# Mutating a minibinder against an Enterobacteriaceae endonuclease domain-containing protein

The target is an endonuclease domain-containing protein from Enterobacteriaceae.

Target sequence: MEHLGNMPLAERITNAAAFEDVYRFLLNGSGRLELRRADVAAVRVFLWNYQYQRCAVTGKPLRLASAVLDHCHRTGRVRAVVHRSANAAEGGRYVGRTCGVSVTNLRAMVGSYRKQYTGIGVLYP

Starting minibinder: MTIKEIIRTFTKEQREPIKEFFEGYIERLDFILANKKNFDKDFVELAEKKRAKDKEIVKEFKEVLAE

A model of the two together, with the target as the first chain:
């Protein structure tokens, strides 16, 4: 267990030990399934690495500085980490350049993502 | 530890939400695999392996929850 904490997160996600890390990380060891505001930054980093540092909407490589923790407004559930342009849905002239896809394609991908993915079993604060 | 042994370390109330985490992630992986042309080949291959592993984990959860 101690050495699992030193293993790169991407490696931990790809083996059986990463399963324990997923639960403990998301629930912060509290047994609560609702995130506190203070938990958001850590969960964002965890999911970013869990997603192989790629945007959940576009699959494109994603810098952590551009990563936003997305949630489903209907269910309150955390979904994934996405590029801030995808999160905005109505991003302006910067969306295509910063995200690596056109605005039209990004909107279509966001629509499909939101329709097909309702989230994980953790509530966004 | 086996997958089931790890699952049994959680309380009954914790098991369903954690299973839902993996089920939700499988939904995203299904999206990627249904739209392979939009993603590079390396990412698709990782998604296939991850989906297979996550499905195994969900199966183990279902078996433990049925006990």
């Amino acid at each position: 267990m101690e050495h699992l904490g030193n293993m790169p997160l991407a490696e931990r996600i790809t083996n059986a030990a990463a399963f324990e890390d997923v639960y403990r990380f998301l629930l912060n060891g509290s047994g609560r399934l609702e995130l506190r505001r203070a938990d958001v930054a850590a969960v964002r980093v965890f999911l970013w690495n869990y997603q192989y540092q790629r945007c959940a909407v576009t699959g494109k490589p994603l810098r952590l500085a551009s990563a936003v923790l997305d949630h489903c407004h209907r269910t309150g559930r955390v979904r994934a980490v996405v590029h801030r342009s995808a999160n905005a849905a109505e991003g302006g002239r910067y969306v295509g350049r910063t995200c690596g896809v056109s605005v039209t394609n990004l909107r279509a991908m966001v629509g499909s993502y939101r329709k097909q993915y309702t989230g994980i079993g953790v509530l966004y604060p | 530890m086996t997958i089931k042994e790890i699952i049994r370390t959680f309380t009954k109330e914790q098991r369903e939400p954690i299973k839902e985490f993996f089920e939700g992630y499988i939904e995203r992986l299904d999206f990627i695999l249904a739209n392979k042309k939009n993603f590079d080949k390396d990412f698709v291959e990782l998604a296939e392996k991850k989906r297979a592993k996550d499905k195994e984990i969900v199966k183990e959860f279902k078996e433990v929850l049925a006990e």

Every structure and binding effect described here is computed rather than measured.

## The loop between binder helices 2 and 3

The mutation D40W is predicted to be neutral. D40 forms a salt bridge with target R54, whereas the tryptophan lies against target P61, and binder F21, Y25 and K50 pick up extra packing. These gains may simply offset the lost charge pair. The starting design remains the baseline, the best design so far, on which each mutant is built.

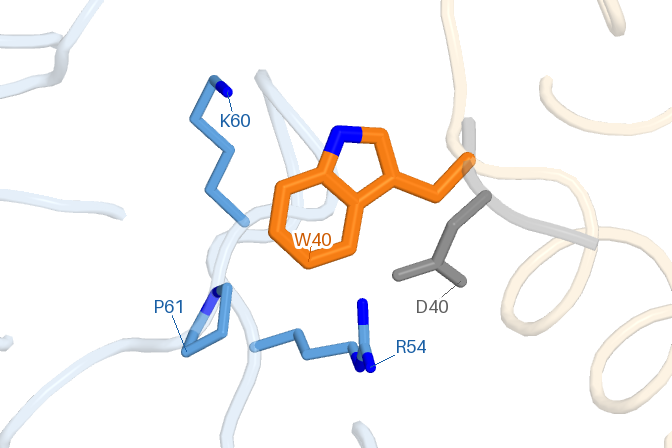
D40W near target R54, K60 and P61, with the old side chain in gray, the new one in orange and the target's residues in blue. Here and below, any dashes link polar atoms that lie close in one sampled model; the text counts only contacts that most of the models share.

With F39Q, predicted binding is essentially unchanged. The phenylalanine rests on target T58 and G59, which the glutamine only grazes. Meanwhile binder Y25 gains a hydrogen bond to target Q51 and contact with L47 and I120, perhaps compensating. F39 stays.

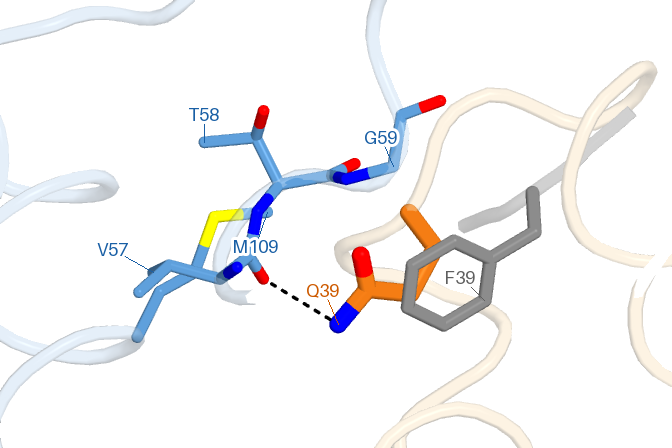
F39Q beside target V57, T58, G59 and M109.

## Binder helix 2 and its neighbors

P17A+E27Q+N38E comes out ahead in the prediction. In helix 2, E27 hydrogen-bonds to the backbone of target T118, while Q27, whose amide can both donate and accept, bonds to the side chain. A17 gives up the proline's contact with target L33, though alanine generally suits a helix better. In the loop, E38 retains little of the asparagine's packing on target M109. Binder I6 gains target A16, and D40 loses its bridge to R54. No single mutation can be credited, and all three enter the baseline.

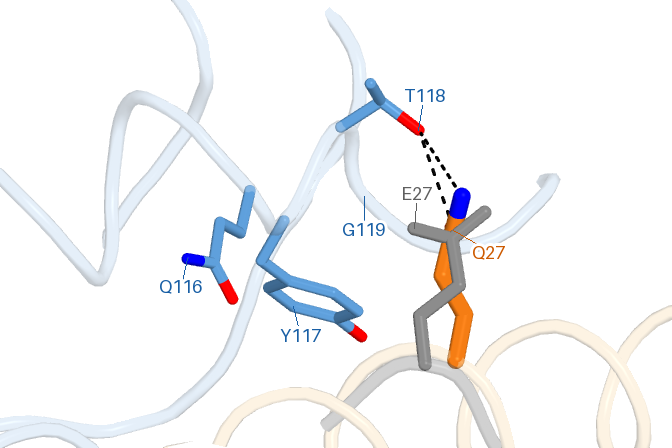
E27Q alongside target Q116, Y117, T118 and G119.

Y25R is disfavored by the calculation. The tyrosine lies against target Y50 and Q51, and with arginine the binder cannot be placed reliably. A flexible, charged chain is probably a poor substitute for a broad ring on this surface.

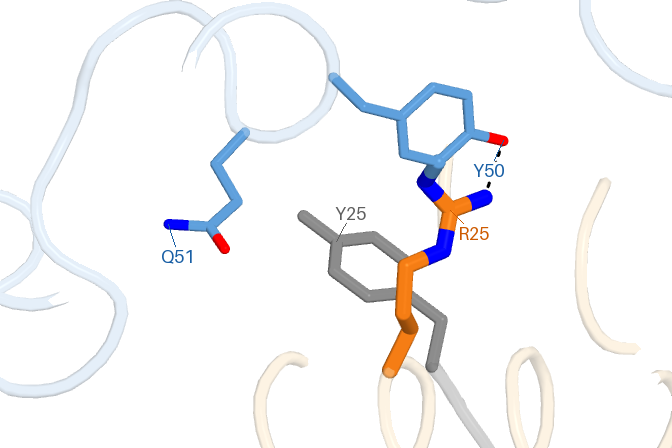
Y25R next to target Y50 and Q51.

F21A is predicted to be strongly deleterious. F21 sits among target V22, L26, F46, L47, Y50 and I120, a largely hydrophobic pocket. The mutant yields no trustworthy complex, but a methyl group would presumably leave most of that pocket empty, suggesting that F21 is an anchor.

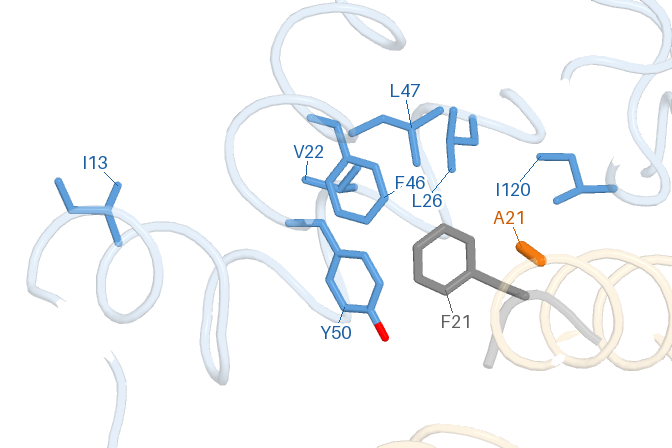
F21A among target V22, L26, F46, L47, Y50 and I120.

For I6F+Y25H+R28I, predicted binding is much weaker. In the baseline, I6 of helix 1 contacts target A16 and F19, Y25 covers Y50 and Q51, and R28 leans on Y117. The mutant's placement is uncertain. A bulkier residue at 6, a smaller ring at 25 or a short branched chain at 28 could each be responsible.

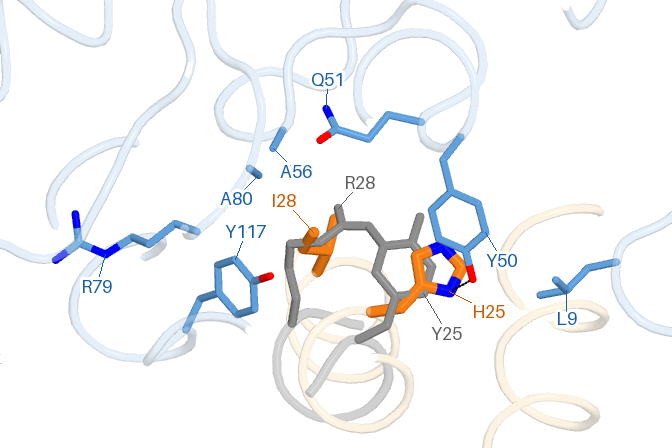
R28I and Y25H, with target Y50, Q51, A56, A80 and Y117.

## Across binder helix 2, the loop and helix 3

A34V+D40S+L46F falls behind in the prediction. A34, in helix 2, has no lasting contact with the target, D40 in this baseline pairs with target K60, and L46, in helix 3, rests on target Y52. There is no dependable model of the mutant. Since D40W was tolerated earlier, losing the charge may not be the whole explanation.

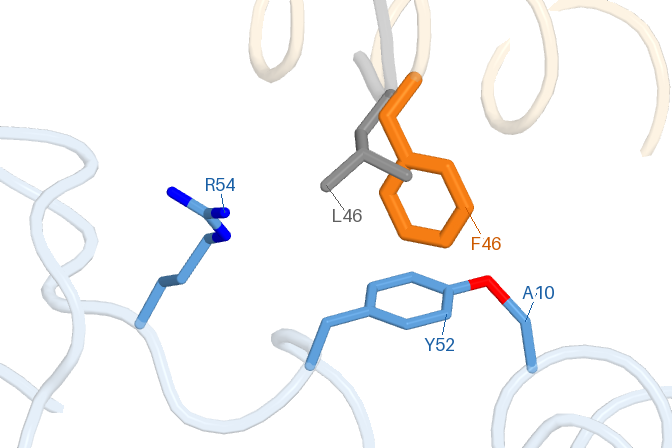
L46F near target A10, Y52 and R54.

The calculation strongly disfavors F21Y+Q27D+D42M, and leaves its binding mode unresolved. Tyrosine would bring a hydroxyl into the hydrophobic pocket around binder F21, where it may lack a partner. But the shorter aspartate might also miss the hydrogen bond Q27 makes to target T118, and methionine cannot keep the salt bridge from D42 to target R54.

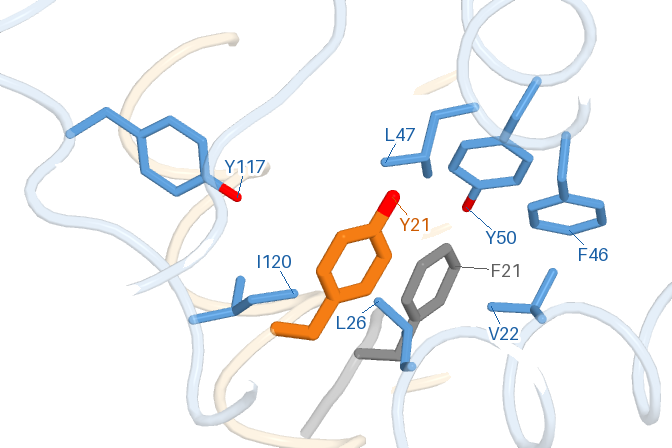
F21Y amid target V22, L26, F46, L47, Y50 and I120.

N35I+F39N+F43M comes out far behind in the prediction. In the baseline, N35 makes no persistent target contact, F39 touches target T58, and F43 of helix 3 lies over R54 and G59. No convincing complex emerges. F39Q was neutral earlier, so suspicion leans toward the other two mutations, or toward removing both rings together.

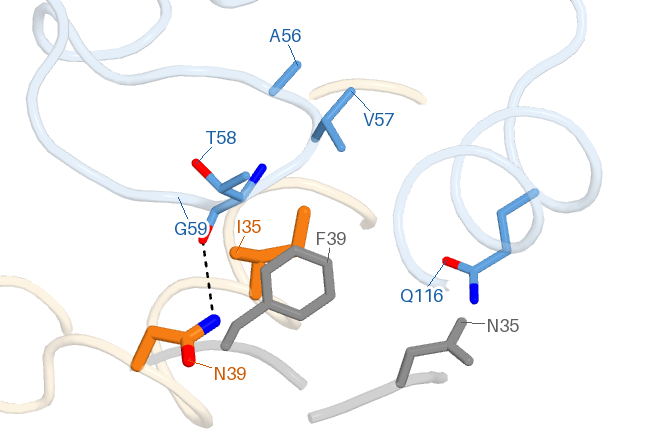
F39N and N35I by target A56, V57, T58, G59 and Q116.

Predicted binding is weaker for Q27E+F31N+F43I, whose position on the target is also in doubt. The mutant restores the original glutamate opposite target T118 and removes two rings, F31 from target S112 and Q116, and F43 from R54 and G59. Losing flat packing surface is a plausible cause, although the effects cannot be separated.

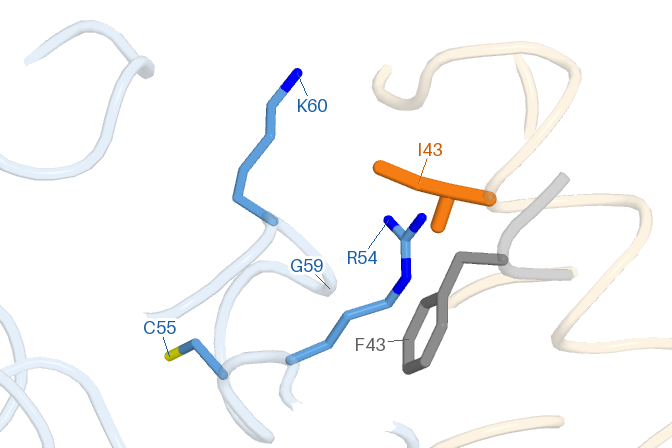
F43I with target R54, C55, G59 and K60.

D54Y is strongly disfavored by the calculation. Binder D54, in helix 3, only brushes target Y50, and the mutant has no reliable docked structure, so the contacts do not explain the result. There may be no room for a large ring here. The baseline is still P17A+E27Q+N38E.

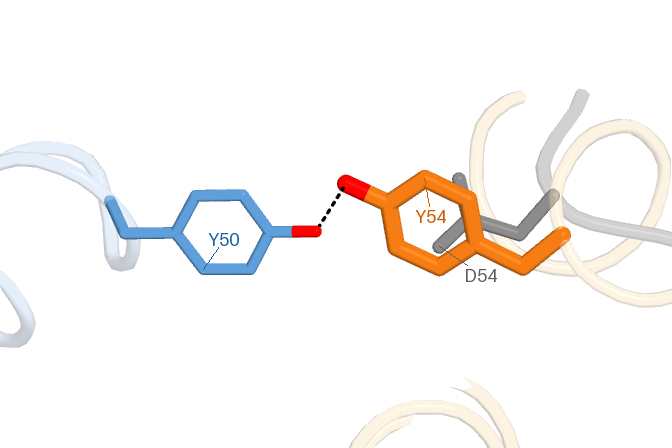
Binder D54Y beside target Y50.

## Facing the target's Y50–G59 stretch

R28Y comes out far ahead in the prediction. The baseline arginine packs only against target Y117. Tyrosine keeps that contact, adds A56 and Y113, and hydrogen-bonds to the A56 backbone, as the arginine did in the starting design. A rigid ring with a polar tip seems well matched to this aromatic site, offering a reach and a hydrogen bond that the isoleucine tried earlier could not. Elsewhere, binder Q27 gains a bond to the target's T118 backbone, F39 regains G59, and D40 recovers its bridge to R54. R28Y joins the baseline.

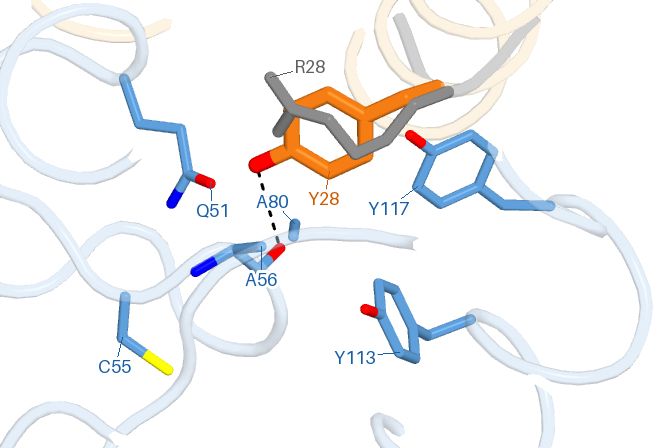
R28Y among target Q51, C55, A56, A80, Y113 and Y117.

F43Y is predicted to be beneficial. Both rings lie on target R54 and G59, while binder K50 trades its hydrogen bond to target Y50 for packing on Y52. The added hydroxyl has no evident partner, so the contacts leave the gain unexplained. A ring does appear to suit this position, since the mutants carrying methionine or isoleucine fared poorly, albeit with other changes. Y43 is carried forward.

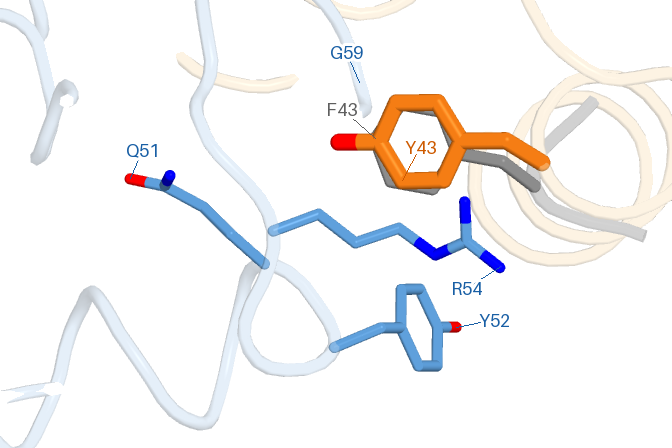
F43Y against target Q51, Y52, R54 and G59.

The calculation favors Y25W+E38N+L46K. Tryptophan keeps the tyrosine's contacts with target Y50 and Q51 and extends to A80, consistent with a site that prefers a large ring to arginine or histidine. N38, the original residue, restores packing on target M109 as binder F39 loses it. K46 lies on target Y52 as leucine did, presumably through its aliphatic stem. Binder Y43 also reaches Y52, and K50 leaves it to bond with target Y50 again. The three mutations enter the baseline together, their individual contributions unknown.

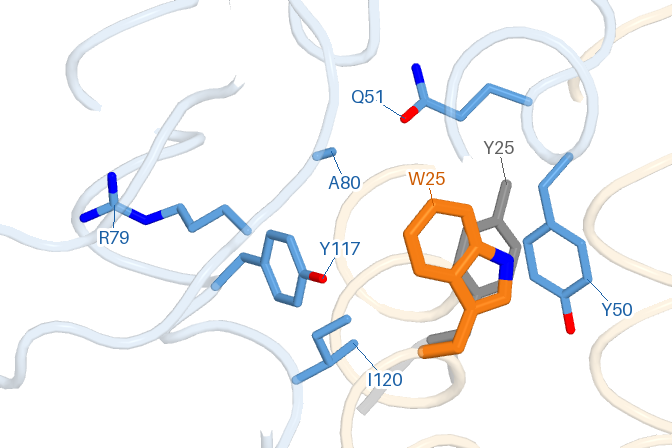
Y25W with target Y50, Q51, R79, A80, Y117 and I120.

## Along binder helix 3

K46F is predicted to be deleterious. Phenylalanine keeps the contact with target Y52 and adds Q51, yet binder D42 loses its salt bridge to target R54. The ring may disturb that neighboring pair, which would also fit the earlier setback with the mutant containing L46F. K46 stays.

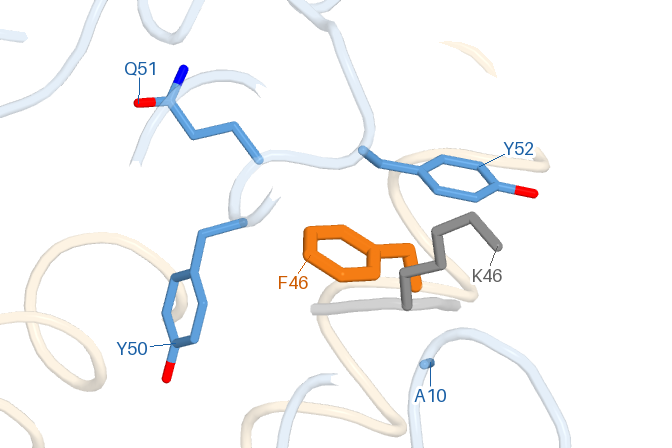
K46F near target A10, Y50, Q51 and Y52.

E20D+N38D+I57Y finishes level with the baseline in the prediction. Binder position 20, in helix 2, stays at the fringe near target G121, and D38 contacts M109 as the asparagine did. Y57 keeps the isoleucine's contact with target F19, adds N15 and A18, and hydrogen-bonds to N15, while binder I18 gains target V22. The extra contacts bring no net predicted benefit, and none of these mutations is kept.

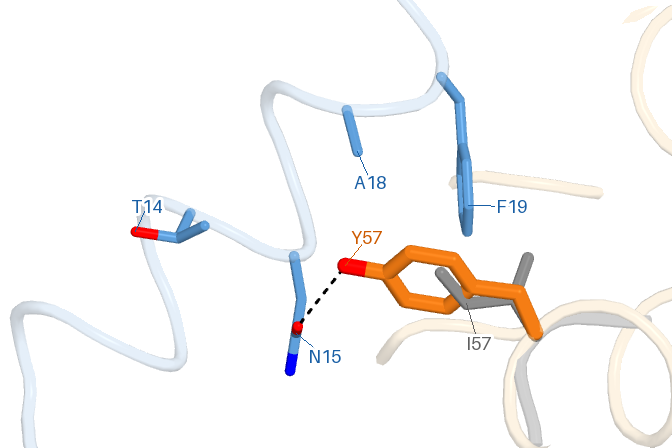
I57Y beside target T14, N15, A18 and F19.

## The resulting complex

The best design is P17A+Y25W+E27Q+R28Y+F43Y+L46K. Its predicted binding is much stronger than that of the starting design, and its interface is modelled with confidence.

Final minibinder: MTIKEIIRTFTKEQREAIKEFFEGWIQYLDFILANKKNFDKDYVEKAEKKRAKDKEIVKEFKEVLAE

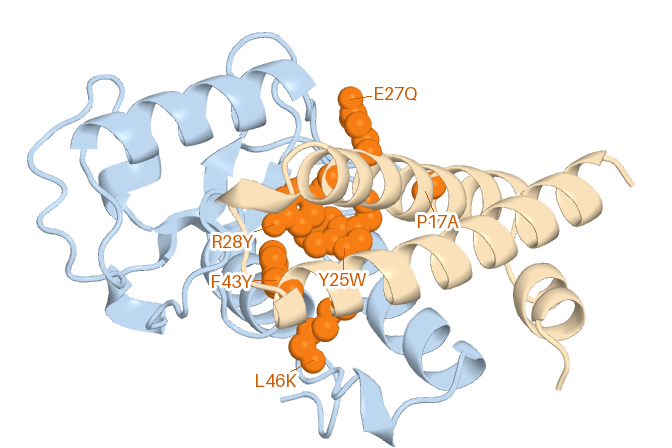
The whole final complex, with the target in pale blue, the binder in pale orange and side chains that differ from the start as orange spheres.

## What this target wants from a binder

The predictions favor an aromatic face on binder helix 2. Position 21 calls for a large hydrophobic residue, here phenylalanine, in the pocket lined by target V22, L26, F46, Y50 and I120. Tyrosine at 28, packed against target Y113 and Y117 and bonded to the A56 backbone, gives the largest predicted gain. Position 25 suits tyrosine or tryptophan over target Y50 and Q51. Q27 at target T118 and F31 at S112, Y113 and Q116 complete this face, though neither is tested alone.

On helix 3, the calculations favor tyrosine at 43 over target R54 and G59, and lysine rather than phenylalanine at 46 beside target Y52. Binder D40 and D42 both pair with target R54, while I6, F22, I57 and F61 provide hydrophobic cover for target F19. Loop positions 38 to 40 appear more forgiving.

The predictions argue against shrinking binder F21, putting arginine at 25, or placing tyrosine at 54. With less certainty, they also discourage a hydroxyl at 21 and the loss of the rings at 31 and 43. Adding a ring is not enough in itself, as those at 40, 46 and 57 make new contacts without any net gain in predicted binding.